# Reviewing minibinder mutations against a Burkholderiales F5/8 type C domain-containing protein

The surface that this binder covered on its target, an F5/8 type C domain-containing protein from Burkholderiales, was built from loops and neighboring strands, with aromatic side chains lying among acidic ones. The binder, a minibinder of 73 residues, met it with three strands and adjoining loops.

Target sequence: MPPQPENTMINKFAIASALTAAATLSHAGVIVSAQSVSILVGAPGVGDIVSTYDTYGLLDDYVSGETDFDTYMASNPLHVADFDISDGGTTYYYEWFSEYGNPAATVSYDLGSVQQTLGMALWNEDANGIGKLNVLGSVDGTTWTTLASNITPTNHAFNTDYGADVLSWGTTSARYIKLEMSACPAGGSWIGCSIGEVAFNVSPVPEPSSLAMTGLGLGLMGWVAASRRRKQA

Starting binder sequence: DLRPLTPAEAERLAERLAPLLEELGATQTRVVADAETNSVLARFMSPAGNPEFFPFKDNDEEGAVRTVREALQ

Structure prediction before any mutation:
Amino acid sequence: MPPQPENTMINKFAIASALTAAATLSHAGVIVSAQSVSILVGAPGVGDIVSTYDTYGLLDDYVSGETDFDTYMASNPLHVADFDISDGGTTYYYEWFSEYGNPAATVSYDLGSVQQTLGMALWNEDANGIGKLNVLGSVDGTTWTTLASNITPTNHAFNTDYGADVLSWGTTSARYIKLEMSACPAGGSWIGCSIGEVAFNVSPVPEPSSLAMTGLGLGLMGWVAASRRRKQA
Amino acid sequence: DLRPLTPAEAERLAERLAPLLEELGATQTRVVADAETNSVLARFMSPAGNPEFFPFKDNDEEGAVRTVREALQ
């Protein structure tokens, strides 16, 4: 097993030929935010679905496309337990809850381009979150591959800042990541699903189109949380 | 005749429900008037130890009060 050359770490060509070596040494992914989301089942719900992918609500932010996924997750990053906050007479939401009365919901996150996905992190809402989860990926939005199935996300204690469940799968090309949620809520007595935050583990070895998208995606996704704090009445 | 809440009605209902929940023994309460959905969202821990969430979306304020009283019995 050849060692990783220190100076050639800036040379991304070694990533393609050293992917096997990297797989035996460490997780080789960066954390990536979605660029948008569609609610397929459970719309409109309450709260703010954009707050589930733009880092708003995380106590410690990451930089999309730059922060090492394993390093960030090892820090046990917490999402606030609060549903909302008032600032200057305007209410902002940290979480999203699906339409009341339906124990199932489905959302699809768009990464903006095809990425080499390795997994995801889910901050399952404290006490009222997802009971059962399937995760599917797609390059085109129409043909879906199961990435994870029959997951029971952690049911976190009510009104307590909470950590993430980390899901891993074999490297899979996807642009869209779909969460099929059911058996909701994980706890409590109301009927519905909820999400604090999601984020994705993505290989840092881009195809040419992925490299161009990384520059655009980081600009858009990294500042969405800041722009939503400017939500003016 | 039931209709969706207006923002002013949602604020008034939220202001009414918050002290009622405390009177009935709920803890860790949060009651919010949500302008995007015209809902009053009440989240709390019941005296029995159950995390609860109620969305109230219509102008039946007395119905909402009755629902909260019955849920906390």

In the starting model, binder residues L41 and F53 lay against a hydrophobic patch formed by the target's V46, F83, F97 and W190. The binder's Q28, R43, M45 and P51 gathered around another aromatic residue, target F158. Salt bridges joined binder R30 to target D84, binder R43 to target E125 and D126, and binder K57 to target E99.

All structures were modeled, and each binding outcome is a prediction from those models rather than a measurement. Each step was made from, and compared with, the parent sequence, meaning the best design up to that point.

## Step 1: R30K

R30, on the binder's first strand, formed a salt bridge with target D84. Exchanging it for lysine was predicted to be roughly neutral, and the parent sequence was kept. K30 preserved the salt bridge and made a hydrogen bond to the D84 backbone, suggesting that either long, positively charged side chain could serve this acidic residue.

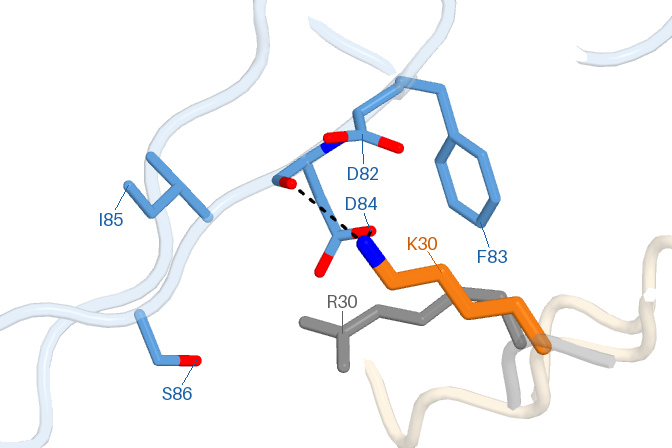
R30K beside target F83, D84 and S86, with the old side chain in gray, the new one in orange and target residues in blue. Throughout, dashed lines are the polar contacts of just the one model drawn; the text follows the consensus of the predictions, so the two can differ.

## Step 2: L41V+F53H

Binder L41, on the second strand, rested against target V46 and F83, while F53, on the third, touched target V46, F97 and W190. Changing them to valine and histidine brought a large predicted loss. The variant could not be placed reliably on the target, so its contacts were unknown. Valine has less reach than leucine, and histidine is smaller and more polar than phenylalanine, so either may have left the hydrophobic patch poorly covered.

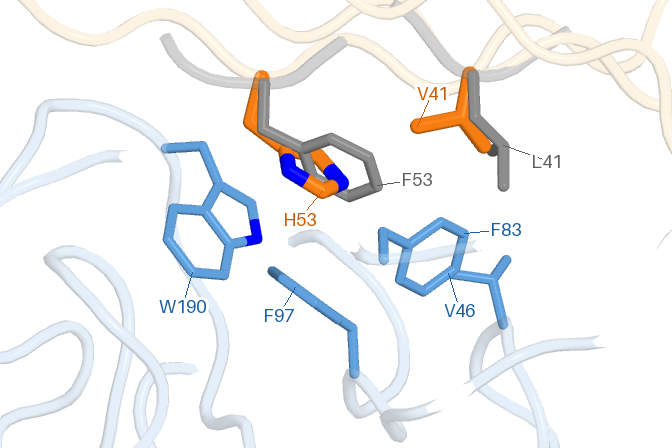
L41V+F53H laid onto the parent's pose, with target V46, F83, F97 and W190.

## Step 3: R30K+E52P

Lysine again replaced R30, the partner of target D84, and proline replaced E52, a third-strand residue hydrogen-bonded to target S189. The pair was predicted to impair binding severely, and no trustworthy model of the complex emerged. Because R30K alone had been about neutral, E52P was the likelier cause. Proline lacks both glutamate's polar group and a backbone amide hydrogen, and it may have distorted the strand right beside binder F53.

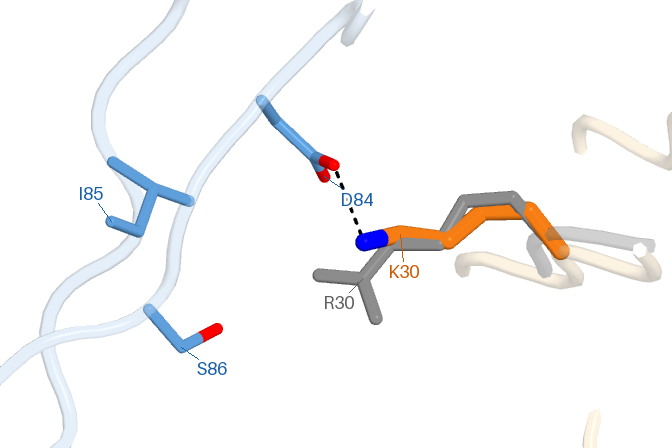
The R30K mutation with target D84, I85 and S86.

## Step 4: F53L

The ring of binder F53, in contact with target V46, F97 and W190, gave way to leucine. This single mutation was predicted to be strongly deleterious. How the variant would sit remained uncertain, but hydrophobic character alone was apparently insufficient. A broad, flat ring probably fitted among the target's aromatic residues better than a smaller, branched side chain could.

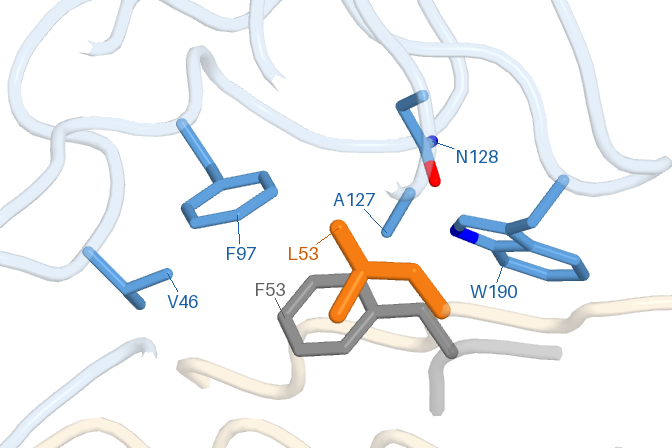
F53L among target V46, F97, N128 and W190.

## Step 5: Q28Y

Tyrosine was introduced at Q28, a binder loop residue that leaned on target F158 and hydrogen-bonded to target N159. A large predicted loss followed, with no dependable bound arrangement. Although tyrosine can stack with phenylalanine, its rigid bulk may not have fitted here, and its hydroxyl would be unlikely to land where the glutamine amide had met N159.

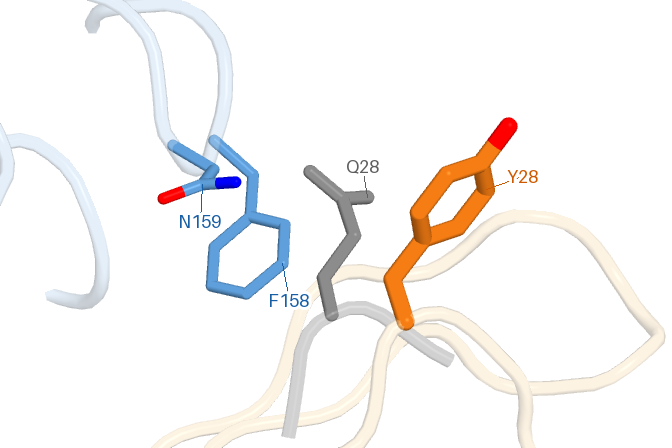
Q28Y next to target F158 and N159.

## Step 6: R30K+F53L

This step combined lysine at binder R30, which paired with target D84, and leucine at binder F53, which touched target V46, F97 and W190. The combination was predicted to impair binding, though less severely than F53L alone. Removal of the aromatic ring was the probable cause. The modeled placement was unreliable, so contacts could not explain why the loss was milder.

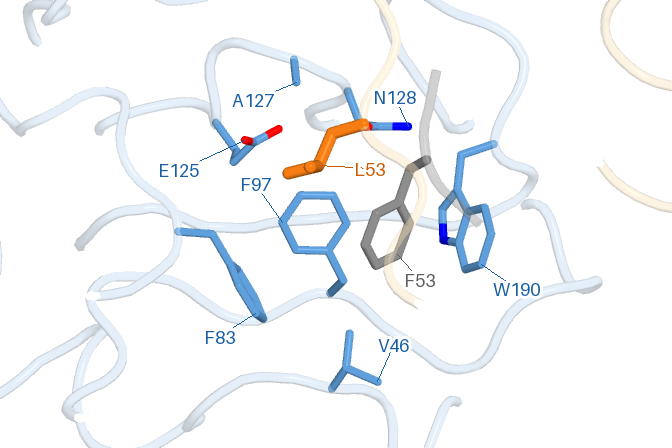
The F53L mutation with target V46, F83, F97 and W190 among its neighbors.

## Step 7: D34S

On the first strand, binder D34 lay against target Y93 and formed a hydrogen bond with it. Shortening it to serine was predicted to be highly deleterious, and the binder's position became uncertain. A carboxylate is a good acceptor for a tyrosine hydroxyl, and the shorter, uncharged serine may have been unable to maintain that link.

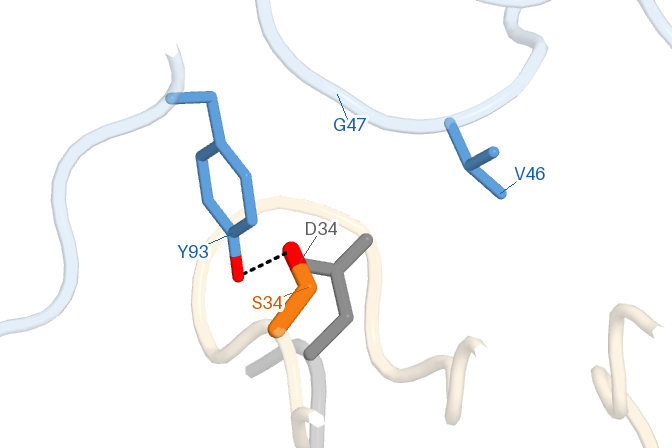
D34S with target V46, G47 and Y93.

## Step 8: R30Q

Glutamine took the place of binder R30, the salt-bridge partner of target D84. The result was a predicted loss, without a model firm enough to show new contacts. Glutamine can donate hydrogen bonds but carries no charge. Set beside the tolerated lysine, it suggested that positive charge was the useful property here.

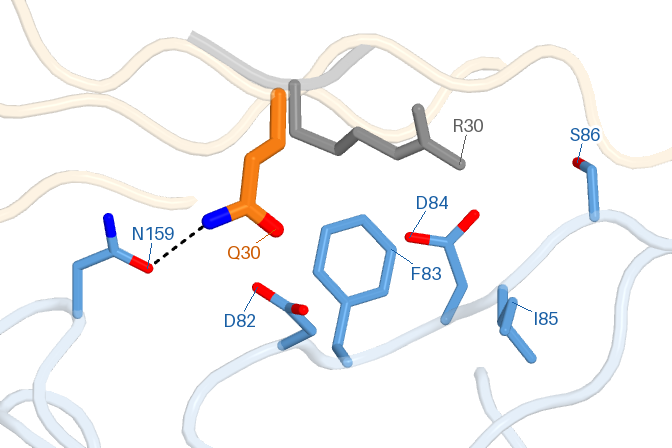
R30Q near target D82, F83, D84 and N159.

## Step 9: R43V+E52H

Binder R43, on the second strand, formed salt bridges with target E125 and D126, hydrogen-bonded to N128 and the D126 backbone, and rested on F158. Binder E52 hydrogen-bonded to target S189. Replacing them with valine and histidine, respectively, was predicted to impair binding greatly, and left the bound geometry unresolved. Valine has neither the charge nor the length to engage that acidic loop, which offered a plausible reason, but the effects of the two mutations could not be separated.

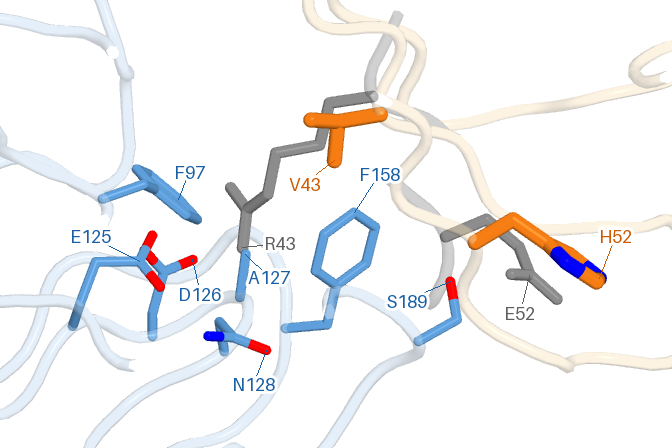
R43V+E52H with target E125, D126, N128, F158 and S189.

## Step 10: A33I+F54L

Isoleucine replaced A33 on the binder's first strand, and leucine replaced F54 on the third. Neither original residue had made a consistent contact with the target. Together the mutations were predicted to improve binding, and both were carried forward into the new parent sequence.

I33 only grazed target Y93, and L54 had no persistent target contact. Elsewhere, binder P51 lost its contact with target G188, and the salt bridge from binder K57 to target E99 disappeared. These changes did not explain the predicted gain. The mutations may have adjusted the binder's own packing and the set of its strands, but neither could be credited individually.

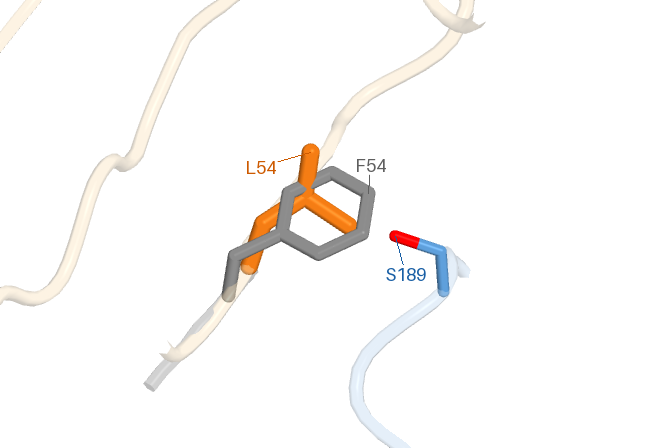
The F54L mutation with target S189.

## Step 11: R30E

In the new parent sequence, binder R30 held target D84 through a salt bridge and a hydrogen bond to its backbone. Reversing the charge with glutamate produced a large predicted loss. No reliable complex was obtained, but repulsion from D84, and perhaps from nearby target D82, would fit the pattern seen with lysine and glutamine.

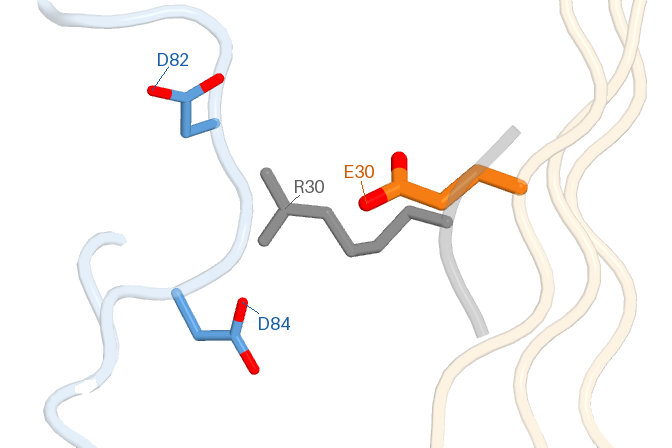
R30E beside target D82 and D84.

## Step 12: F53A

Binder F53, which in this parent sequence rested on target F97, was cut back to alanine. The mutation was predicted to be severely deleterious, and the variant had no well-defined placement. A methyl group would probably leave most of the ring's space empty, consistent with the earlier predicted loss for leucine.

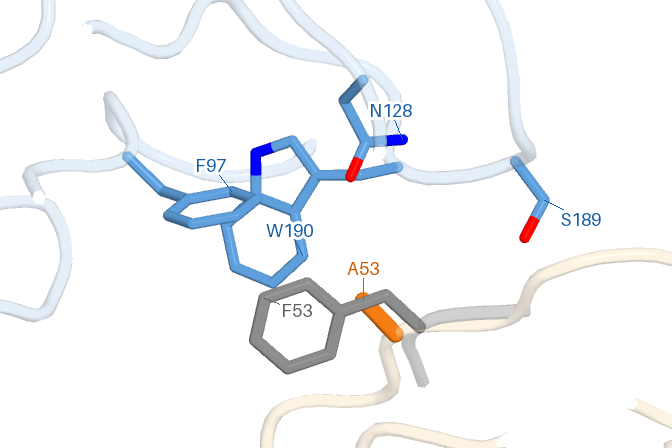
F53A with target F97, N128, S189 and W190.

## Step 13: R30N+F44V

Asparagine replaced binder R30, which engaged the side chain and backbone of target D84, and valine replaced F44, a second-strand residue that just brushed target F158. This pair was predicted to impair binding sharply, and its contacts could not be established. Losing the positive charge probably contributed, as inferred for R30Q. F44V might also have disturbed the binder's own packing, but it was never tried alone.

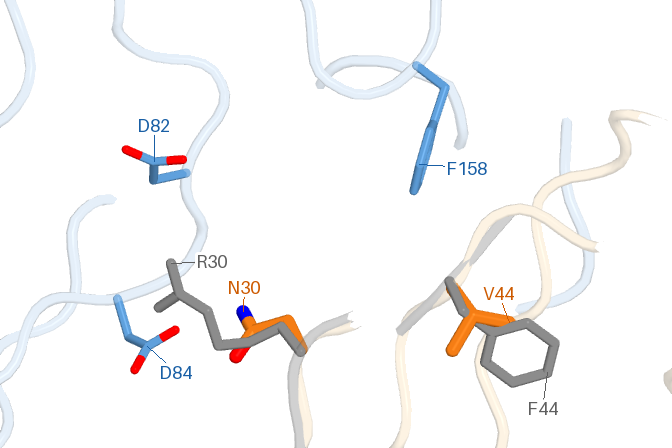
R30N+F44V laid onto the parent's pose, with target D82, D84 and F158.

## Step 14: S39M

S39, on the binder's second strand, had no regular contact with the target and was changed to methionine. The outcome was a large predicted gain, and S39M joined A33I+F54L in the parent sequence.

M39 itself made only glancing contact with target V46, but other parts of the interface shifted. Binder L41 now reached target W190, and binder F53 reached target F83. Binder R43 gained a hydrogen bond to the backbone of target A81, while giving up its salt bridge with E125 and its hydrogen bonds to N128 and the D126 backbone. A flexible, nonpolar side chain at the rim of the hydrophobic patch may have let the binder settle more snugly there, outweighing the lost polar contacts.

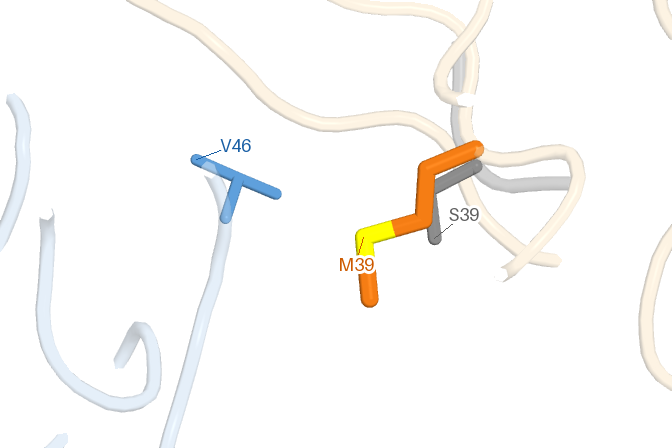
S39M beside target V46.

## Step 15: F53L

Leucine was tried again at binder F53, which now lay against target F83, F97 and W190 and hydrogen-bonded through its backbone to target S189. The mutation was predicted to be strongly deleterious in this background too, with no convincing bound model. Leucine can make the same backbone hydrogen bond, so the missing ring was the likelier explanation.

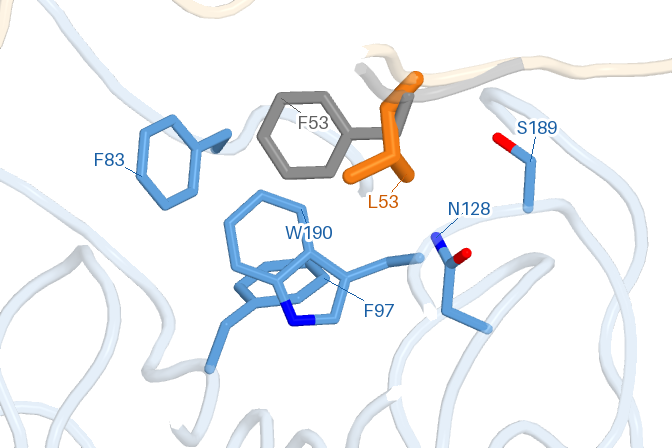
F53L laid onto the parent's pose, with target F83, F97, S189 and W190.

## Step 16: Q28N+F53R

Binder Q28, which touched target F158 and hydrogen-bonded to N159, was shortened to asparagine. Binder F53, seated among target F83, F97 and W190, became arginine. A large predicted loss resulted, and the parent sequence was retained. The new contacts were uncertain. Arginine would bring a charge into a nonpolar site, and asparagine might fall short of N159, so either mutation could have contributed.

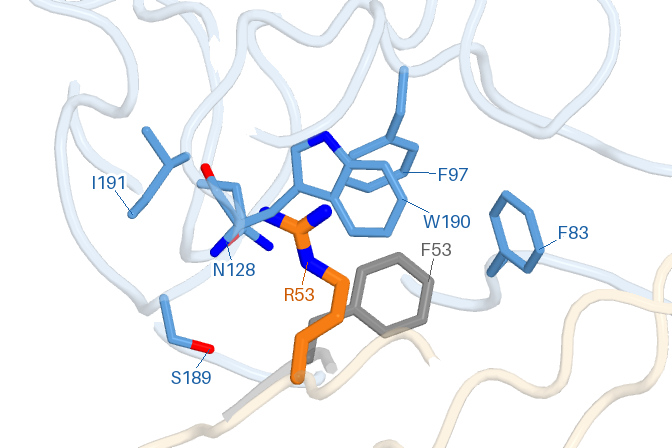
The F53R mutation laid onto the parent's pose, with target F83, F97, W190 and I191.

## The final design: A33I+S39M+F54L

The best design overall was the one from step 14, which carried A33I+S39M+F54L and showed a large predicted gain over the start. Its interface was modeled with confidence.

Final binder sequence: DLRPLTPAEAERLAERLAPLLEELGATQTRVVIDAETNMVLARFMSPAGNPEFLPFKDNDEEGAVRTVREALQ

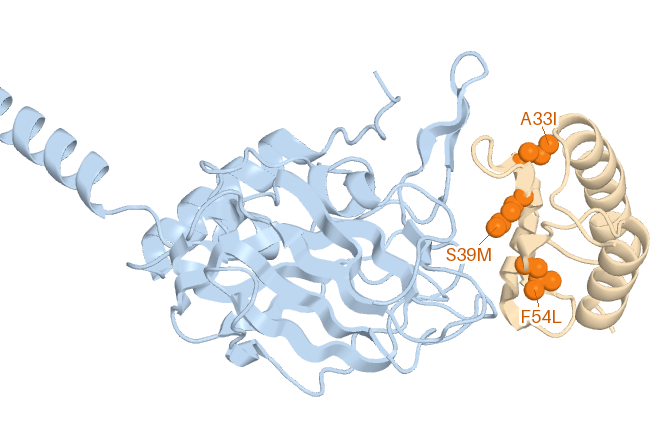
The whole final complex, with the target in pale blue, the binder in pale orange and the side chains of A33I+S39M+F54L as orange spheres.

## What this target wants from a binder

The predictions favored phenylalanine at binder position 53, facing target F83, F97 and W190, with L41 beside it covering target V46, F83 and W190. Leucine and alanine at 53 each gave large predicted losses, as did the pairs containing histidine or arginine. L41 was changed only together with F53, so the case for it rested mainly on its contacts.

Around that center, the models favored a long, positive side chain at binder position 30 for target D84, aspartate at 34 for target Y93, and glutamine at 28 for target F158 and N159. Binder R43, against target D126 and F158, and E52, against target S189, also appeared worth keeping, although both were changed only in pairs. Binder V32, M45, P51 and P55 supplied further nonpolar contact but were never varied.

The predicted gains came from positions that had lacked consistent target contact: methionine at 39, and isoleucine at 33 together with leucine at 54. The predictions therefore favored preserving the established contacts while adjusting nonpolar side chains beside them. They argued against replacing the ring at 53, neutralizing or reversing the charge at 30, and placing tyrosine at 28, serine at 34 or, most likely, proline at 52.